Researcher: The target is the toxin subunit of a toxin-antitoxin system from unclassified Caldilineaceae, possibly just one domain of it.

Target sequence: MRAANEILTILARTNPELERRFGVRRIGLYGSYACGTQTENSDIDLLVELQEPKFDVLAGLYIHMEQLLGREVDIRRLSKKIDTPFMRRIEREAFFV

Starting minibinder, 64 residues: MRRKYTPSQLFRILAQYNGLRPDDNGHFDEDDIEVMTDGLREFAEEDEIDDEIFEELLAYIRER

Backbone model:
Amino acid sequence: MRAANEILTILARTNPELERRFGVRRIGLYGSYACGTQTENSDIDLLVELQEPKFDVLAGLYIHMEQLLGREVDIRRLSKKIDTPFMRRIEREAFFV
Amino acid sequence: MRRKYTPSQLFRILAQYNGLRPDDNGHFDEDDIEVMTDGLREFAEEDEIDDEIFEELLAYIRER
Repeated sequence: MRAANEILTILARTNPELERRFGVRRIGLYGSYACGTQTENSDIDLLVELQEPKFDVLAGLYIHMEQLLGREVDIRRLSKKIDTPFMRRIEREAFFV
Repeated sequence: MRRKYTPSQLFRILAQYNGLRPDDNGHFDEDDIEVMTDGLREFAEEDEIDDEIFEELLAYIRER
């Protein structure tokens, strides 16, 4: 299992490609991997802000991140249209690169 | 070359985005299908999905 710092290092290195290919404005790690409570079956929880949140862009990002990180990811999208207590909490708790 | 992603890939991602997991046999029940269908329509309502992709994925969901 990867630790949070390893994942964050990978995200930081790939950030220019994420911006160029997928329009990622910000990407962060939250959930079990960020807290160090992950198991070998845990998905990597990612929080993203996209310039143009199209479904095909999101699909490409899922596939790219799975290949890059070697396991399934769960992607949540920051959006001005979605402002709930849960979304505010994970945005506050996420480690952004 | 004409397609970036297959309908089955898009279906899996739609399920993941909506927080849905398949059962032990890899299947989704009718309630899950309804959630996925609603989520797909929400993308269309927000103009966040190409019409061609929307129709292809909707047809895929209906065939299940």

Where does it sit?

Modeller: On a helical patch of the target that includes F55, L58, A59, Y62 and I63. Around it lie acidic D43, D56, E66, E72 and D74, and basic K54, R77 and K81. All structures and outcomes here are computed, not measured.

Researcher: The first candidate has Q to Y at position 9 and L to K at position 10. In the binder's first helix, Q9 grazes target I63 and L10 rests on target F55.

Modeller: It is predicted to bind far more weakly than the starting design, our baseline. Y9 finds no steady partner, K10 still meets F55, and binder I13 loses target I63. A charge beside F55 may be costly, but neither mutation is isolated.

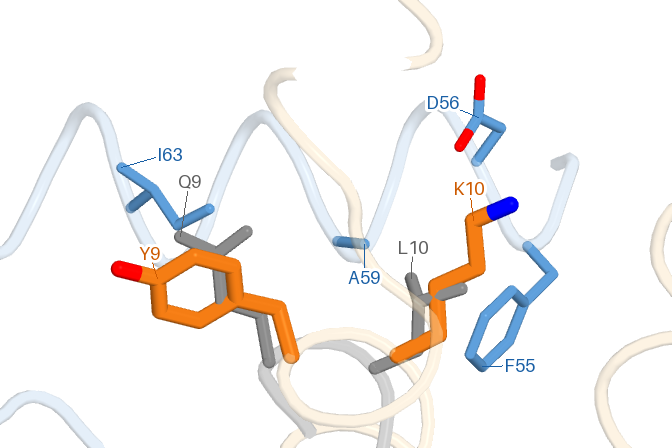
Q to Y at position 9 and L to K at position 10, with old side chains gray, new ones orange, and target F55, D56, A59 and I63 blue. Only one of the repeated predictions is pictured each time, with dashes for its possible hydrogen bonds; the text goes by what most predictions agree on, which may be fewer bonds.

Researcher: What about Y to D at position 17? That first-helix tyrosine lies against target L58 and Y62.

Modeller: The modelled interface deteriorates. D17 keeps both contacts, hydrogen-bonds to Y62 and pairs with target R77, but binder E48 loses its own R77 salt bridge and I13 loses I63. The new polar bonds probably cannot replace a ring.

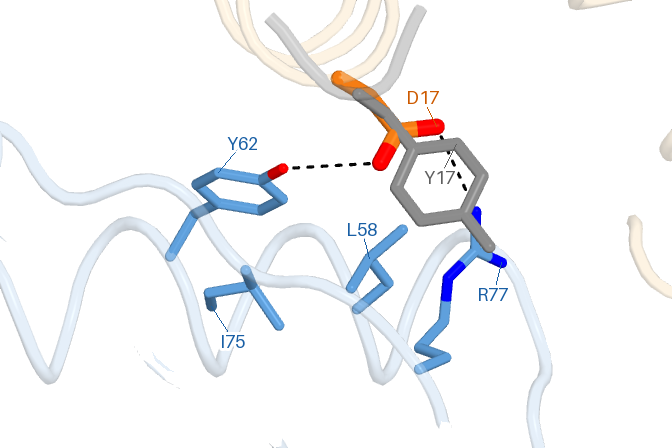
Y to D at position 17, with target L58, Y62, I75 and R77.

Researcher: And L to V at position 14, where the leucine touches target F55?

Modeller: That is predicted to weaken binding greatly, and no reliable pose emerges. Valine is shorter and less suited to helices, so it may fail to reach F55 or support the fold.

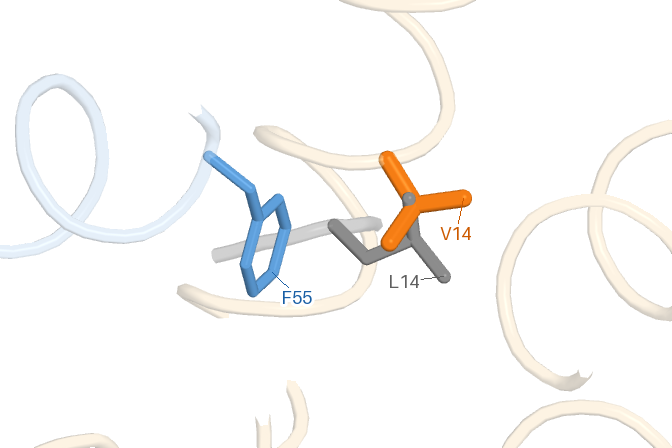
L to V at position 14, with target F55.

Researcher: Take Y to H at position 17, again replacing the ring against target L58 and Y62.

Modeller: Predicted binding is about the same, and the baseline stays. H17 keeps both contacts and hydrogen-bonds to Y62. Binder Q16 gains a hydrogen bond to target E66, while I13 loses I63. A flat ring seems to supply what aspartate lacks.

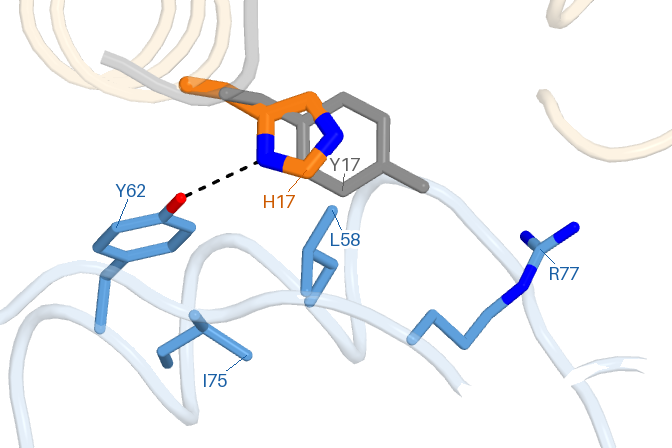
Y to H at position 17, with target L58, Y62, I75 and R77.

Researcher: Consider Y to K at position 5 with L to Y at position 10. Y5, in a loop, covers target G60 and I63, and L10 touches F55.

Modeller: This candidate is predicted to bind more tightly and becomes the baseline. K5 forms a salt bridge with target D56 and lies along A59 and I63. Y10 covers F55 and A59 and hydrogen-bonds to D56. Binder I53 also gains F55 and D56, and Q16 bonds to E66. Both new residues pair a greasy stem or ring with a polar tip, which plausibly suits this acidic edge, though the credit is shared.

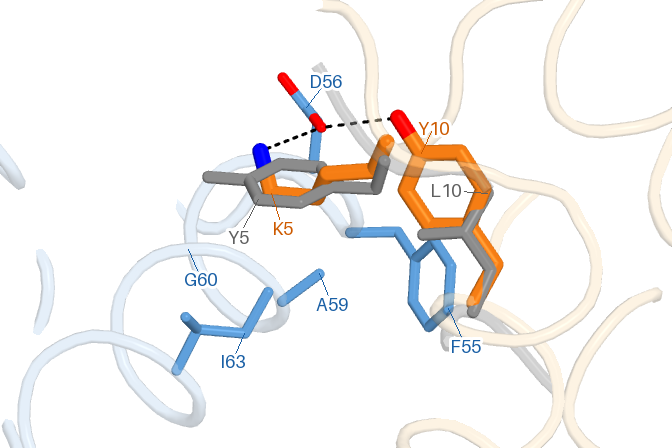
Y to K at position 5 and L to Y at position 10, with target F55, D56, A59, G60 and I63.

Researcher: How does I to R at position 13 fare? The isoleucine nestles against target A59, Y62 and I63.

Modeller: It is far inferior by the score, with no dependable placement. A long, charged side chain probably cannot fit among those nonpolar surfaces.

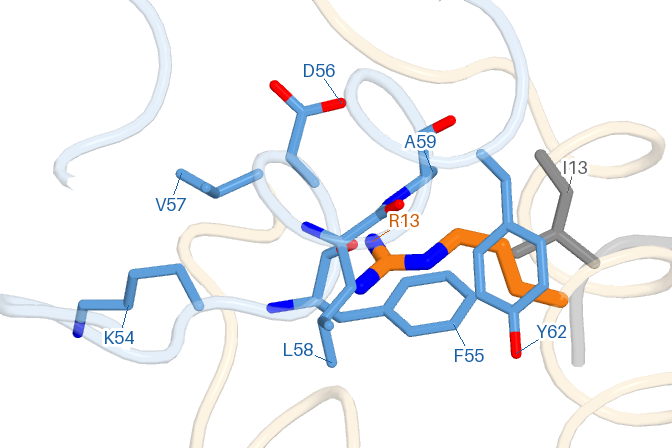
I to R at position 13, overlaid on the baseline pose, with target F55, L58, A59 and Y62.

Researcher: What of L to D at position 14, the leucine on target F55?

Modeller: Predicted binding diminishes sharply, and the binder's position becomes uncertain. Like valine, aspartate probably leaves space unfilled, and it adds a charge beside an aromatic ring.

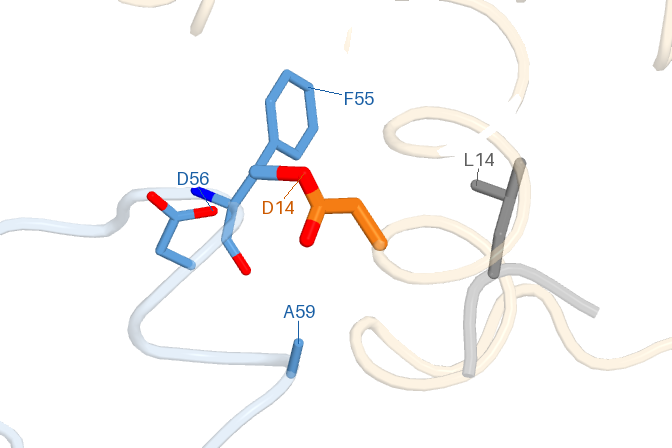
L to D at position 14, with target F55, D56 and A59.

Researcher: Now Y to V at position 10 and R to K at position 12. Y10 contacts target F55, A59 and D56, while R12 pairs with target E66.

Modeller: The modelled interface deteriorates severely, leaving no trustworthy pose. Valine offers neither ring nor hydroxyl, and lysine may hold E66 less well. Either could contribute.

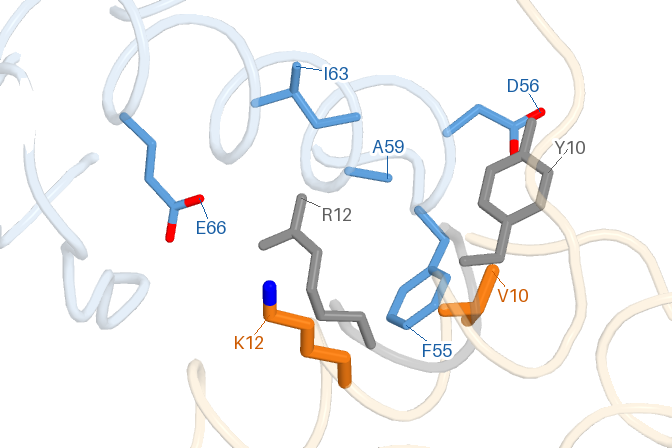
Y to V at position 10 and R to K at position 12, with target F55, D56, A59, I63 and E66.

Researcher: Another candidate combines F to Y at position 43 with I to E at position 49. Binder F43, in the second helix, touches target F55 and L58. I49, in the following loop, touches F55.

Modeller: Together they are predicted to weaken binding drastically, without a settled pose. Both bring polar groups to a greasy surface, a plausible cause that cannot be assigned to either alone.

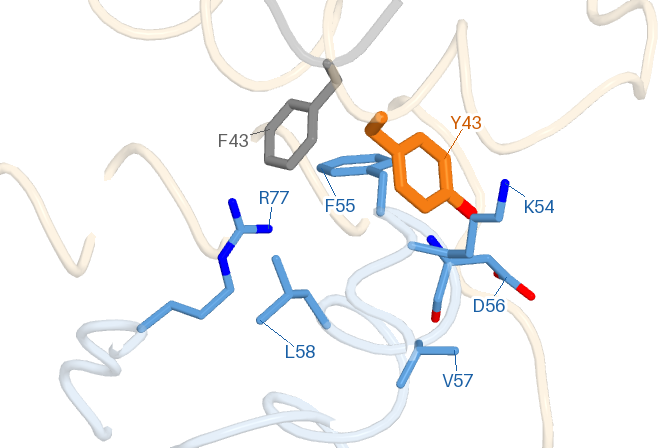
F to Y at position 43, overlaid on the baseline pose, with target F55, L58 and R77.

Researcher: Suppose the only mutation is I to W at position 49, the isoleucine against target F55.

Modeller: That candidate is predicted to bind much more weakly and has no convincing placement. Tryptophan may be too bulky among the binder residues surrounding F55, so hydrophobicity alone seems insufficient.

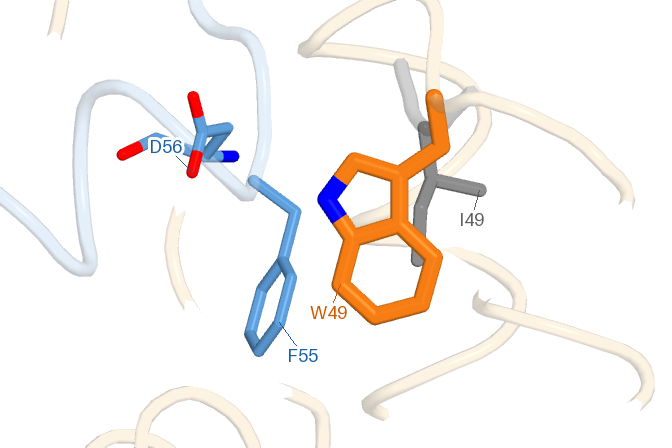
I to W at position 49, overlaid on the baseline pose, with target F55 and D56.

Researcher: And R to M at position 21? In the baseline, this binder loop arginine forms salt bridges with target D43 and E72.

Modeller: By the score it is greatly inferior, and the pose is unreliable. Neutral methionine cannot pair with those acids, suggesting that this charge helps anchor the binder.

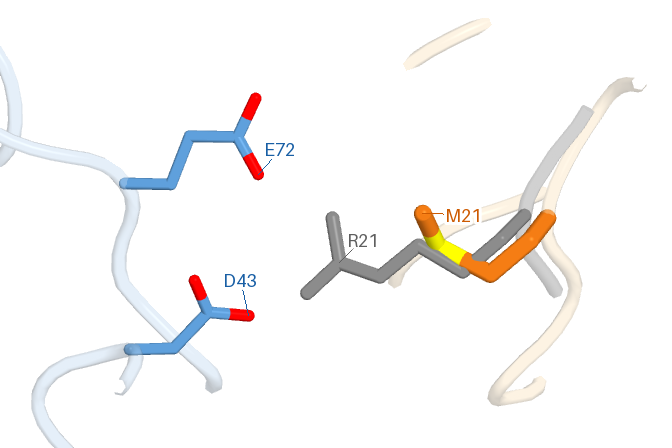
R to M at position 21, overlaid on the baseline pose, with target D43 and E72.

Researcher: Take D to K at position 47 with E to F at position 48. The backbone of binder D47 hydrogen-bonds to target K54. E48 touches target P53, bonds backbone to backbone with F55 and pairs with R77.

Modeller: The pair is predicted to diminish binding. K47 only brushes K54, and F48 keeps the P53 and F55 contacts but loses R77. Binder E46 also loses its salt bridge to target K81, and I53 leaves F55. This basic part of the target probably prefers an acidic loop.

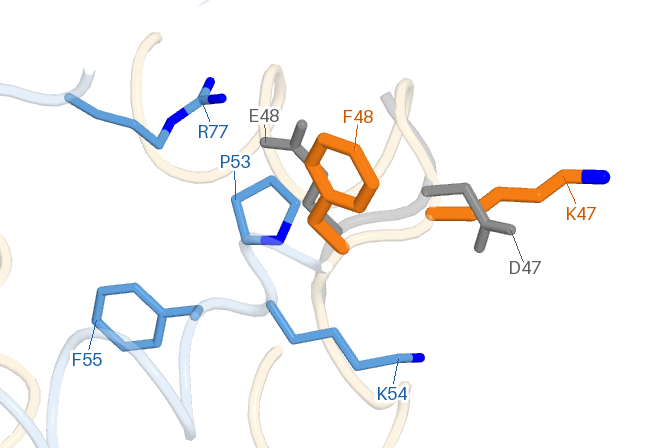
D to K at position 47 and E to F at position 48, with target P53, K54, F55 and R77.

Researcher: What about K to F at position 5 and I to F at position 49? K5 pairs with target D56 and touches A59 and I63, while I49 meets F55.

Modeller: Predicted binding is far weaker, with no well-defined complex. F5 cannot form a salt bridge, and F49 may crowd its neighbours as tryptophan might. Their effects cannot be separated.

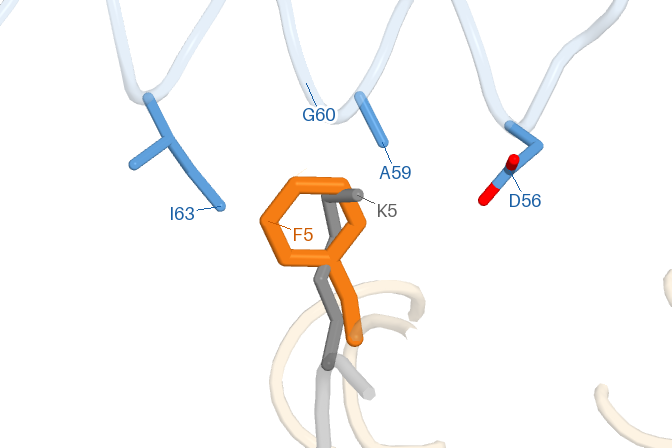
K to F at position 5, with target D56, A59, G60 and I63.

Researcher: And Y to T at position 17, the tyrosine on target L58 and Y62?

Modeller: The modelled interface deteriorates badly, and no pose is credible. Threonine is ringless and branched near the backbone, perhaps costing both packing and helix stability.

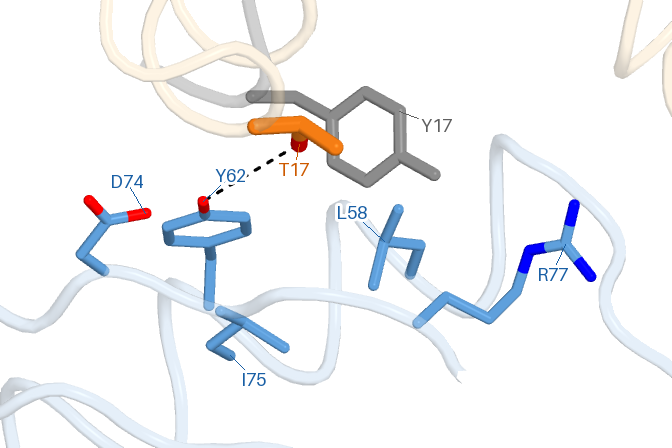
Y to T at position 17, with target L58, Y62, D74, I75 and R77.

Researcher: Consider Q to R at position 16. This first-helix glutamine touches target Y62 and hydrogen-bonds to E66 and the backbone of V73.

Modeller: It is predicted to boost binding and is carried forward as the baseline. R16 gives up Y62 and E66, keeps the V73 bond, lies against E72, and forms salt bridges with target D43, E72 and D74. Binder R21 gains D74 too. A long, positive side chain apparently suits this acidic cluster.

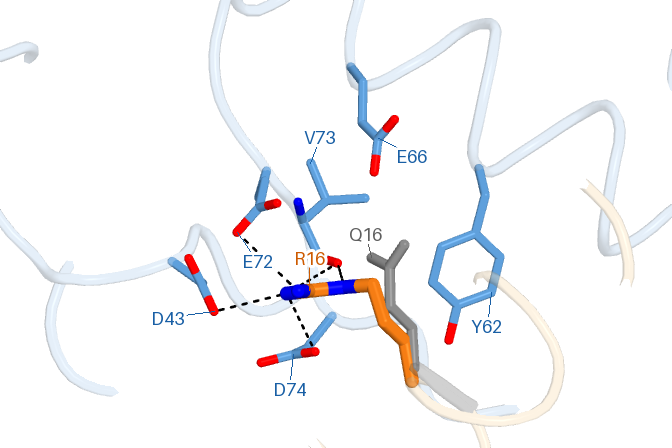
Q to R at position 16, with target D43, Y62, E66, E72, V73 and D74.

Researcher: What happens with Y to D at position 17 plus F to Y at position 43? Binder Y17 touches target L58 and Y62, and F43 touches F55 and L58.

Modeller: This candidate is inferior by the score. D17 only skims L58, Y62 and I75, and Y43 keeps F55 but loses L58. Binder R16 gains Y62 and R21 pairs with E72. Thinner packing on L58 may be responsible, but D17 already scores lower alone, so the role of Y43 is unclear.

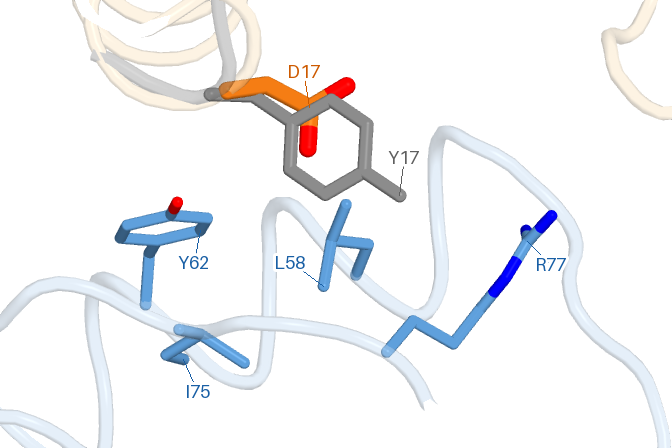
Y to D at position 17, with target L58, Y62, I75 and R77.

Researcher: How about Q to F at position 9, where the glutamine hardly reaches target I63?

Modeller: It is predicted to bind far more weakly. F9 gains target A59 and I63, but binder K5 loses A59, R12 loses E66 and I13 loses I63. Meanwhile I13 picks up F55, and R16 gains Y62 and E66. The ring may displace its neighbours, though these exchanges do not explain so large a drop.

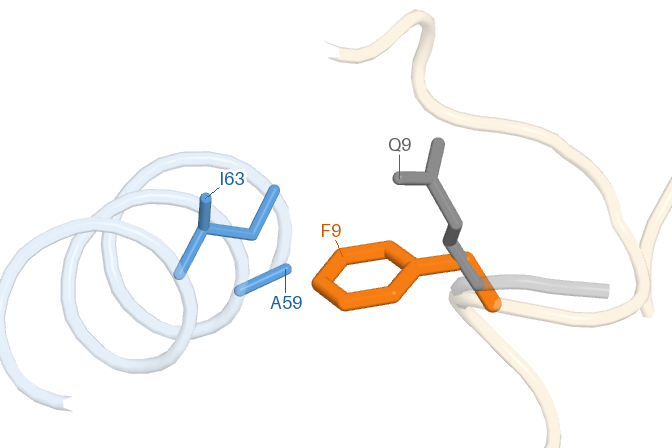
Q to F at position 9, with target A59 and I63.

Researcher: And I to V at position 13, the isoleucine against target A59, Y62 and I63?

Modeller: Predicted binding is essentially unchanged, so the baseline stands. V13 keeps A59 and Y62 and trades I63 for F55, while binder R12 gains a salt bridge with E72. The spot seems to tolerate a smaller nonpolar residue.

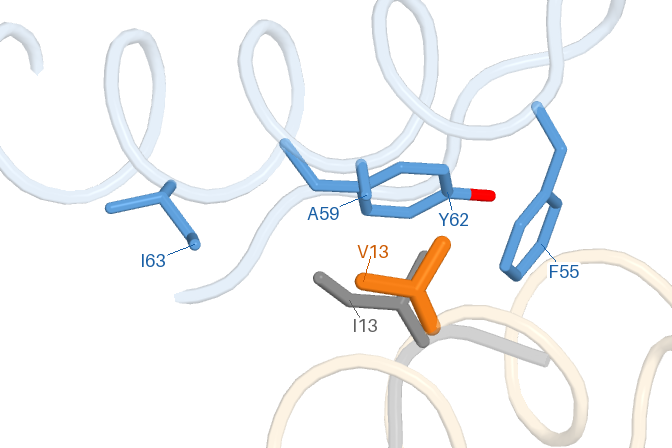
I to V at position 13, with target F55, A59, Y62 and I63.

Researcher: Take K to R at position 5 with L to K at position 14. K5 contacts target D56, A59 and I63, and L14 rests on F55.

Modeller: These are predicted to weaken binding steeply, leaving the pose in doubt. R5 retains the charge, so K14 is the likelier cause given the other replacements there, but it is not isolated.

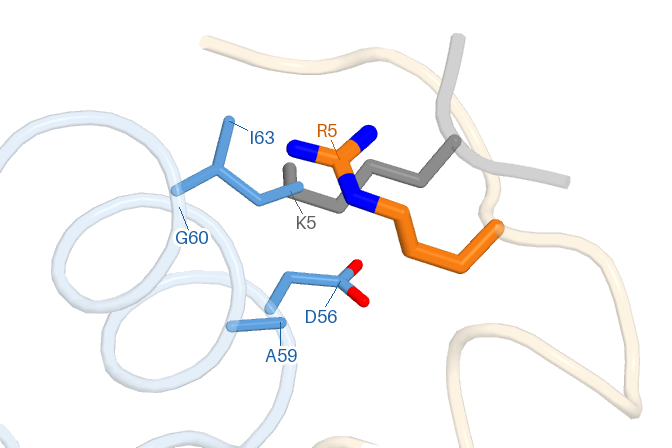
K to R at position 5, with target D56, A59, G60 and I63.

Researcher: Which design is best overall?

Modeller: The one with Y to K at position 5, L to Y at position 10 and Q to R at position 16. It is predicted to bind more tightly than the start, with a confidently modelled interface.

Final sequence: MRRKKTPSQYFRILARYNGLRPDDNGHFDEDDIEVMTDGLREFAEEDEIDDEIFEELLAYIRER

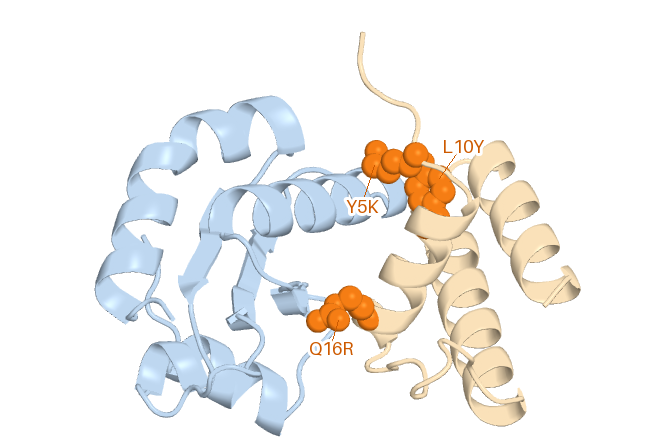
The whole final complex, with the target pale blue, the binder pale orange, and side chains that differ from the start as orange spheres.

Researcher: So what does this target want from a binder?

Modeller: The predictions favor a snug nonpolar cover for target F55, from binder Y10, L14, F43, I49, I53 and L57. Position 13 suits isoleucine or valine, and position 17 a ring, tyrosine or histidine, against target L58 and Y62.

Around that core, they favor complementary charges: binder R16 and R21 at the target's D43, E72 and D74 cluster, K5 together with Y10 at D56, and probably R12 at E66. Acidic binder residues at 46 to 48 face target K54, R77 and K81.

They disfavor arginine at 13, shorter or charged residues at 14, small ringless ones at 17, large aromatics at 9 or 49, and losing the charge at 21.